Engineer: Which surface does this 89-residue minibinder cover on its target, methylated-DNA--protein-cysteine methyltransferase from Bacteroidota?

The target is: MEESQTMPTRKKTSQRKSKEHNFFEDVYEVVKLIPKGRVTSYGAIARYLGTKMSARMVGWAMNAAHTQKIAAHRVVNSQGLLTGKHHFKTPTAMQRALEKDGVKVIKDKVVDFQDRLWDPSQELI

The starting binder is: QDEFLRRMQEIMEFLEDVDEDADEELDAFARQQAEQMAGDEEALEQLMDQFRGEVAQLDPNDEEDRRFLRLMKRFLKKVARALQEMQQQ

Modelled complex:
Amino acid sequence: MEESQTMPTRKKTSQRKSKEHNFFEDVYEVVKLIPKGRVTSYGAIARYLGTKMSARMVGWAMNAAHTQKIAAHRVVNSQGLLTGKHHFKTPTAMQRALEKDGVKVIKDKVVDFQDRLWDPSQELI
Amino acid sequence: QDEFLRRMQEIMEFLEDVDEDADEELDAFARQQAEQMAGDEEALEQLMDQFRGEVAQLDPNDEEDRRFLRLMKRFLKKVARALQEMQQQ
Repeated sequence: MEESQTMPTRKKTSQRKSKEHNFFEDVYEVVKLIPKGRVTSYGAIARYLGTKMSARMVGWAMNAAHTQKIAAHRVVNSQGLLTGKHHFKTPTAMQRALEKDGVKVIKDKVVDFQDRLWDPSQELI
Repeated sequence: QDEFLRRMQEIMEFLEDVDEDADEELDAFARQQAEQMAGDEEALEQLMDQFRGEVAQLDPNDEEDRRFLRLMKRFLKKVARALQEMQQQ
């Protein structure tokens, strides 16, 4: 029963978010596609991945992301707040990573959030 | 690392689906998880860290989030109890 469905996007063209597929991996694949200088929200990822996905489930996957090489700092809540910052090594690490991307943060909120928002449902075919 | 992600996914999928009043199902699942964690001191610590992170992200004004929090607290208590019982063997 080993089989992983790790095939590239071509093998995942169904976009049906199969339950046999590791939903953490589905979340992480979307996160890998967020362009530098953009952010998205837990809810936006959940909507893209399907009606059985919730912002809570995406947040749960992002909590585990410290074991993954992904740009976890690019995922914020629906208000542009850095609610995930506590999973980074220091209280300012998430903000610093966003600022390296060119995304300004003030009081834990992404400046010009609407301009920065990358919605996978609209940006990915 | 793969074992950690597999466990976290399995737990989340179960807690999202289980009825809040289905205590026997929750208890059975918690015992199953405790059996997997027995002898792995990092496994329980990792679960606690995941739980704390989720609490930090939940909206206390959202009833579904509050319901989920109650389920997670009960689940964790049941896991801890099951692990304690196994140590008394």

Analyst: A largely helical patch around target Trp60, including Phe24, Arg56, Met57, Asn63 and Ala64. Binder helices 1, 3 and 4 face it. All the structures and binding effects here are computed predictions, not laboratory measurements.

Engineer: In the first step, is binding preserved with Met8Glu + Glu64Lys + Met72Val?

Analyst: No, predicted binding is greatly reduced, and the binder cannot be placed reliably. Both methionines originally lie against target Trp60, and Met8 also meets target Phe24. Burying a charge there is probably costly, though the three substitutions aren't separated.

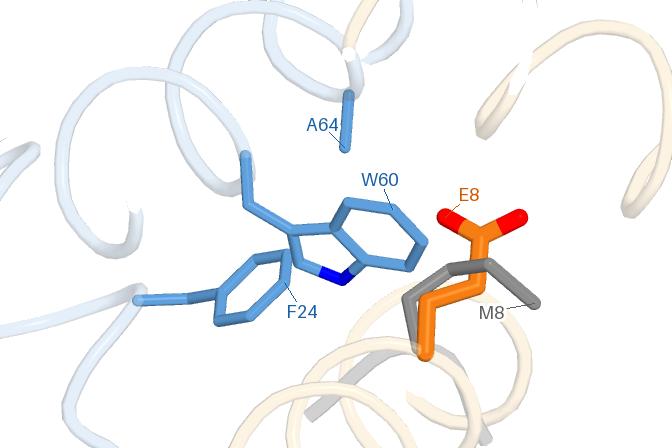
Met8Glu overlaid on the earlier pose, with the old side chain gray, the new one orange, and target Phe24, Trp60 and Ala64 blue. Each close-up shows one of several predicted models, with close polar atoms joined by dashes; the description keeps to bonds found in a majority of the models.

Engineer: Does Gln36Glu render the binder less effective?

Analyst: No, it is predicted to be about equally effective. Neither side chain at this helix 2 position keeps contact with the target. The starting design remains the running best.

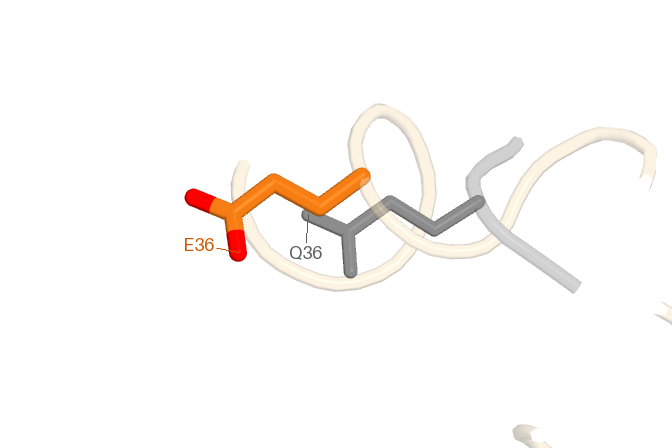
Gln36Glu, with no target residue close enough to draw.

Engineer: Does Ile11Met + Met12Ala + Gly53Arg weaken the interaction?

Analyst: Yes, the modelled interaction weakens, with no dependable bound arrangement. Beforehand, Met12 rests on target Met57 and Trp60, Ile11 grazes Trp60, and Gly53 skims target Asn63 and His87. Arginine may crowd that spot, but the cause is unresolved.

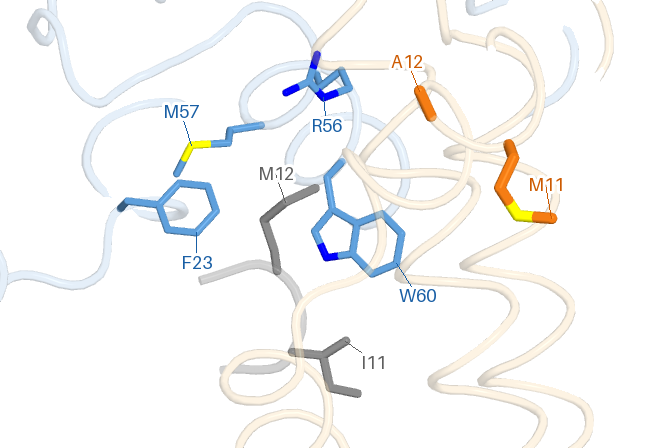
Met12Ala + Ile11Met overlaid on the earlier pose, beside target Phe23, Arg56, Met57 and Trp60.

Engineer: Could Gly53Ala + Gln57Ile cost the binder some grip?

Analyst: No, the predicted grip tightens greatly, making this the running best. On helix 3, Ala53 now sits against target Asn63. Position 57 trades a hydrogen bond to Asn63 for packing against target Tyr42, Gly59 and Thr83. Added nonpolar contact and alanine's preference for helices could both contribute.

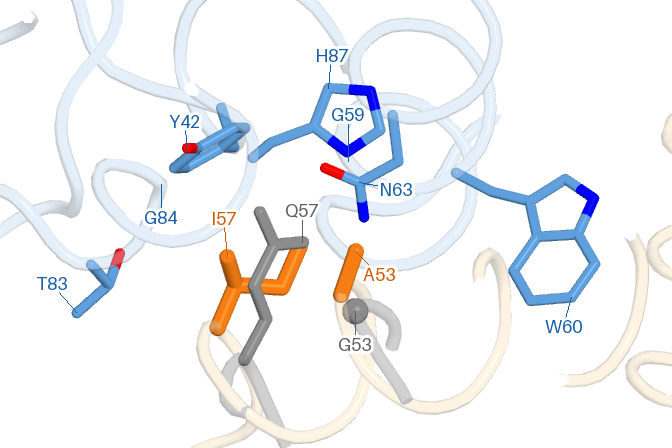
Gln57Ile + Gly53Ala near target Tyr42, Gly59, Asn63 and Thr83.

Engineer: Is binding preserved on adding Arg6Ala + Glu54Gln + Ala56Gly?

Analyst: Preserved and improved in the prediction, so all three carry forward. Binder Gln54 keeps glutamate's hydrogen bonds to target Asn63 and the Trp60 backbone, and adds one to the target's Arg56 backbone. An amide can donate hydrogen bonds where a carboxylate cannot, which may explain the gain. Binder position 56 gives up packing on target His86, while position 6 stays out of contact.

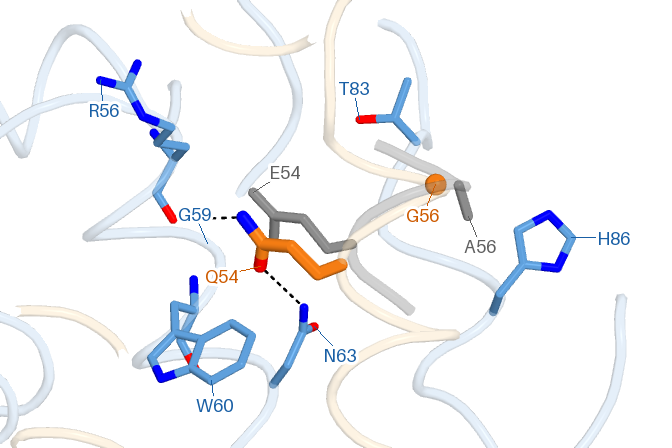
Glu54Gln + Ala56Gly near target Arg56, Trp60, Asn63 and His86.

Engineer: Does Phe4Tyr make the binder less effective?

Analyst: Yes, less effective as modelled. Either ring on helix 1 meets target Ala64 and His66, so the contacts don't explain the loss.

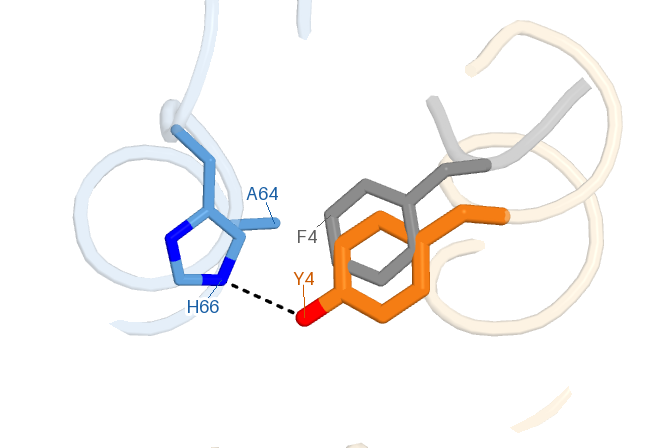
Phe4Tyr beside target Ala64 and His66.

Engineer: Does Asp17Asn + Gln50Leu weaken the interaction?

Analyst: No, the computed interaction is essentially unaffected, and the running best stands. Leu50 retains packing against target Trp60, Asn63 and Ala64 but loses glutamine's hydrogen bonds to the target backbone. Nonpolar contact perhaps compensates. Binder position 17 makes no lasting contact.

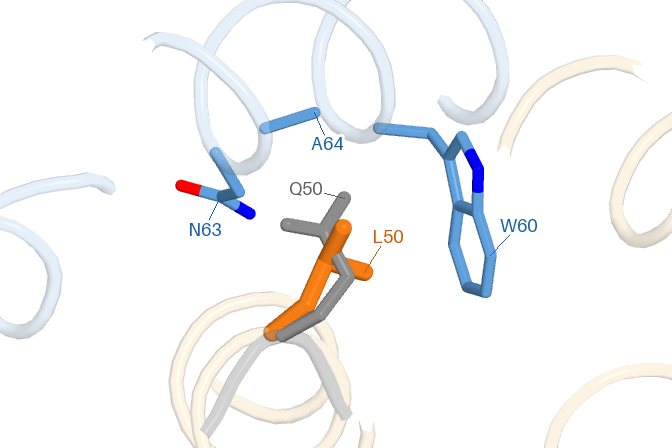
Gln50Leu beside target Trp60, Asn63 and Ala64.

Engineer: Could Phe4Tyr + Gln32Glu cost some grip?

Analyst: Yes, the predicted grip loosens. Binder position 32 is off the interface, and Tyr4 still meets target Ala64 and His66. Since Phe4Tyr alone also fares worse, it is the likely cause.

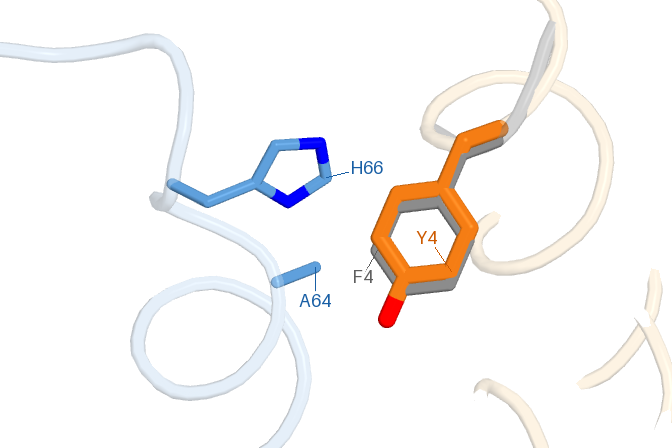
Phe4Tyr near target Ala64 and His66, with the old binder overlaid on the new pose.

Engineer: Is binding preserved with Gln36Glu on the current running best?

Analyst: Yes, predicted binding is essentially preserved. The position still doesn't engage the target, and the substitution isn't kept.

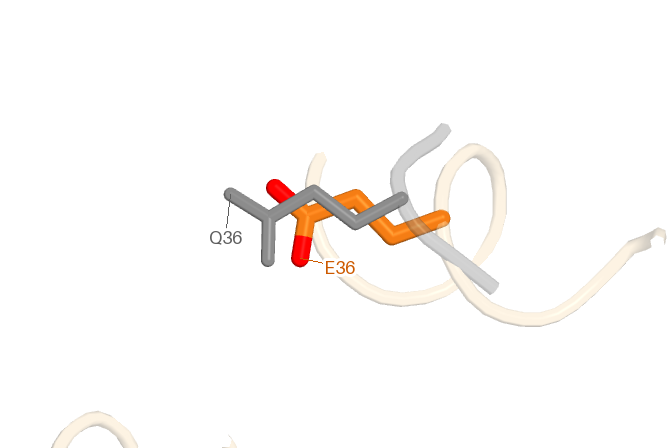
Gln36Glu, without any target residue near enough to show.

Engineer: Does Gln50Phe + Ile57Val render the binder less effective?

Analyst: Yes, far less effective in the prediction, which finds no convincing placement. Phenylalanine may be too bulky where Gln50 fits against target Trp60, Asn63 and Ala64, and valine may fall short of target Tyr42 and Gly59. Either could be responsible.

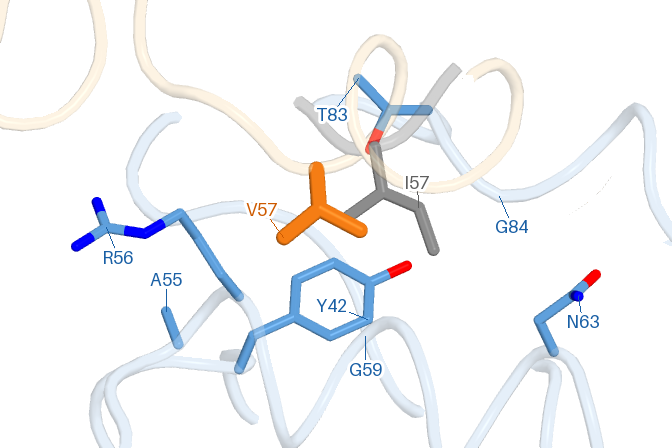
Ile57Val near target Tyr42, Gly59 and Thr83.

Engineer: Does Leu5Tyr + Gly56Ile weaken the interaction?

Analyst: Yes, the modelled interaction weakens sharply. Tyr5 keeps target Phe24 and hydrogen-bonds to target Gln68, while Ile56 reaches target His86. However, binder positions 5, 8 and 50 all lose target Ala64, suggesting that the added bulk shifts the binder off that spot.

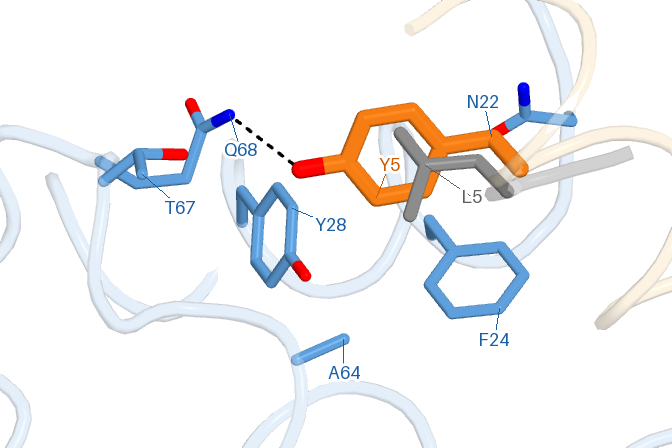
Leu5Tyr near target Phe24, Ala64 and Gln68, with the old binder overlaid on the new pose.

Engineer: Could Met12Gly cost the binder some grip?

Analyst: No, the predicted grip tightens, and this becomes the running best. Methionine lies against target Phe23, Arg56, Met57 and Trp60, whereas glycine only brushes the last two. Binder Met8 and Glu16 lose some packing too, but Glu16 gains a hydrogen bond to target Ser54, and binder Phe68 reaches target Met57. Removing the side chain may let its neighbours settle better.

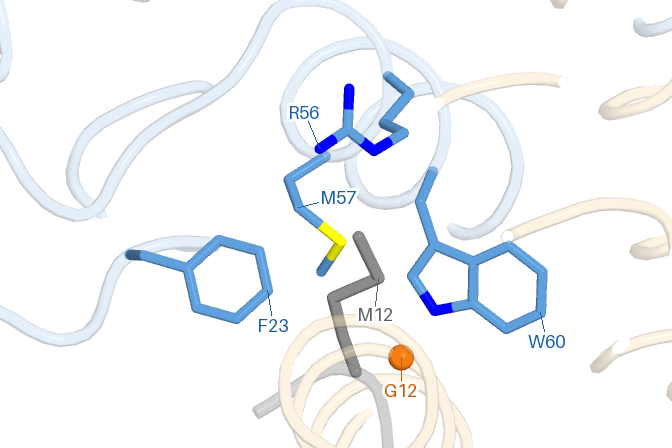
Met12Gly beside target Phe23, Arg56, Met57 and Trp60.

Engineer: Is binding preserved with Glu16Trp + Gln54His + Leu58Trp?

Analyst: No, computed binding is much reduced. Trp16 touches target Arg56 but cannot replace glutamate's salt bridge. His54 loses the hydrogen bonds to the target backbone, and loop residue Trp58 loses leucine's contact with Arg56. A new salt bridge from binder Asp62 to that arginine apparently cannot compensate.

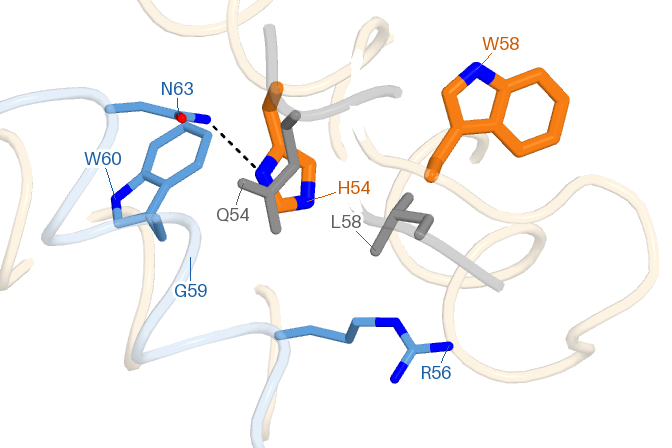
Gln54His + Leu58Trp near target Arg56, Gly59, Trp60 and Asn63.

Engineer: Does Asp65Trp make the binder less effective?

Analyst: Yes, it is predicted to be far less effective. This helix 4 position exchanges a salt bridge with target Arg56 for packing against target Ala55 and Arg56. Other contacts shift too, but this lone substitution suggests that pairing the charge matters more than covering it.

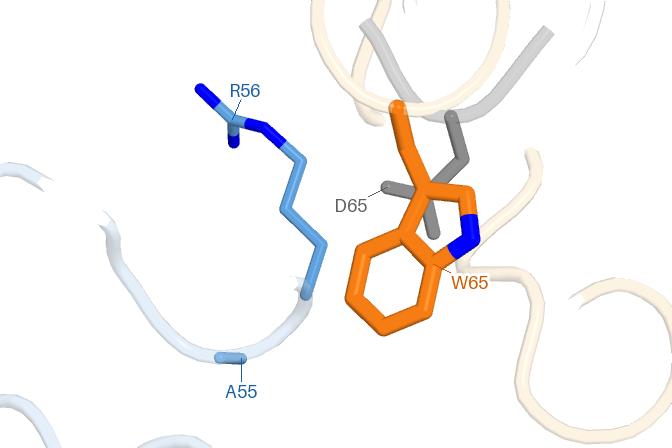
Asp65Trp beside target Ala55 and Arg56.

Engineer: Does Leu5Val + Glu16Met + Gln54Ala weaken the interaction?

Analyst: Yes, the predicted interaction weakens greatly. Val5 no longer reaches target Ala64, Met16 loses the polar links to target Ser54 and Arg56, and Ala54 touches target Trp60 without glutamine's hydrogen bonds. Any of these losses could matter.

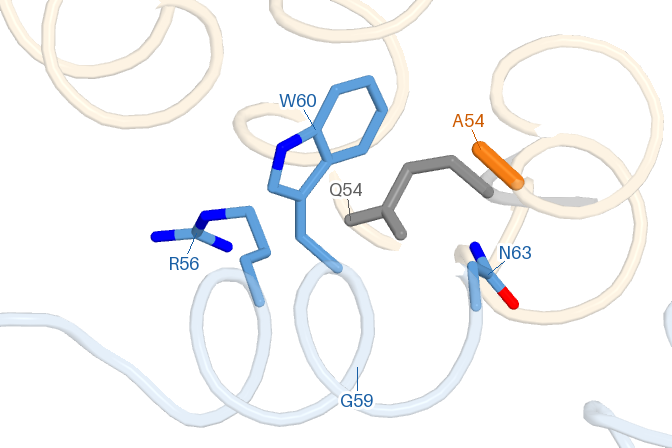
Gln54Ala near target Arg56, Gly59, Trp60 and Asn63.

Engineer: Could Phe68Leu cost some grip?

Analyst: Yes, the modelled grip loosens severely. From helix 4, phenylalanine spans target Arg56, Met57 and Trp60, while leucine reaches only Arg56. The broad ring seems necessary to fill that space.

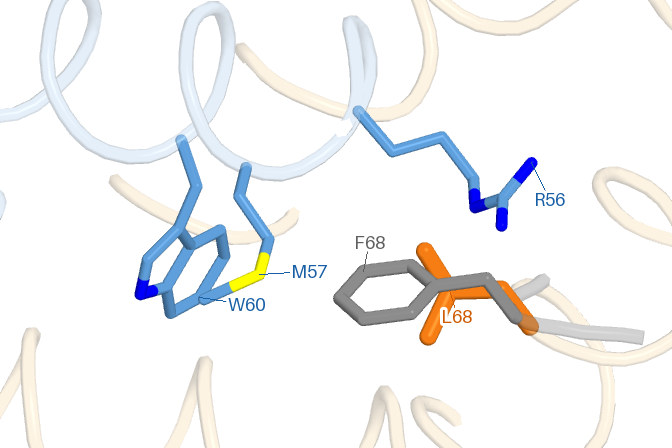
Phe68Leu beside target Arg56, Met57 and Trp60.

Engineer: Is binding preserved with Gln54Phe + Gly56Gln?

Analyst: No, predicted binding is reduced. Phe54 lies against target Arg56, Gly59 and Trp60 but forfeits the hydrogen bonds, while Gln56 meets target His86. Binder Ala53 and Phe68 also lose packing, so the larger residues may disturb the surrounding fit.

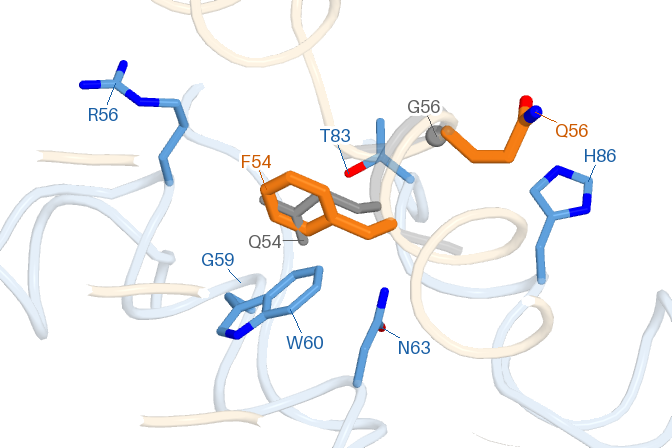
Gln54Phe + Gly56Gln near target Arg56, Trp60, Asn63 and His86.

Engineer: Does Phe51Tyr + Glu64Asp render the binder less effective?

Analyst: Yes, far less effective as computed. On helix 3, Tyr51 loses phenylalanine's contact with target Trp60, and binder Phe68 slips off target Met57. Binder position 64 only grazes target Arg56 either way, so the added hydroxyl is the likelier cause, though this step doesn't isolate it.

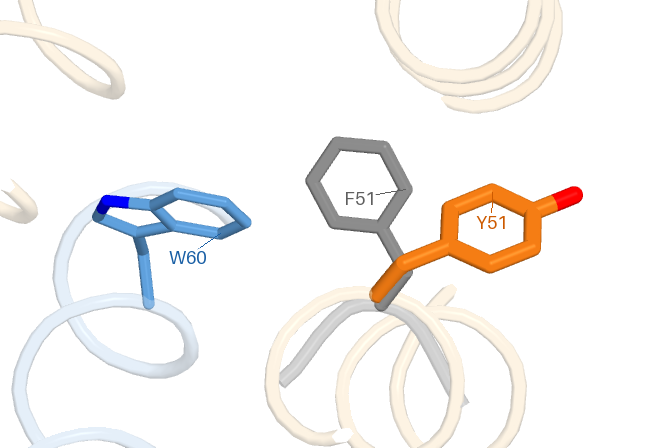
Phe51Tyr beside target Trp60.

Engineer: Which design comes out best overall?

Analyst: The one carrying Arg6Ala + Met12Gly + Gly53Ala + Glu54Gln + Ala56Gly + Gln57Ile. It is predicted to bind far better than the start, with a confidently modelled interface.

Its sequence is: QDEFLARMQEIGEFLEDVDEDADEELDAFARQQAEQMAGDEEALEQLMDQFRAQVGILDPNDEEDRRFLRLMKRFLKKVARALQEMQQQ

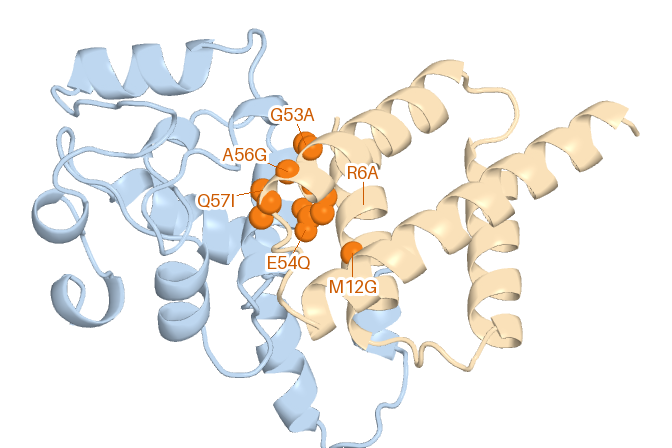
The final complex, with the target pale blue, the binder pale orange and side chains that differ from the start as orange spheres.

Engineer: So what does this target want from a binder?

Analyst: The predictions favor phenylalanines at binder positions 51 and 68 against target Trp60, and acidic residues at 16 and 65 paired with target Arg56. Single substitutions support Phe68 and Asp65 most directly.

On binder helix 3, they favor a hydrogen-bonding glutamine at 54, isoleucine at 57 and small residues at 53 and 56, although that evidence comes from combined substitutions. Position 50 accepts glutamine or leucine. On helix 1, they favor Phe4 and Leu5 against target Ala64, and glycine over methionine at 12.

They argue against tyrosine at 4 and, less certainly, against tyrosine at 5 or 51, a charge at 8 or a ring at 50. Above all, they discourage trading the salt bridges to target Arg56 for extra bulk.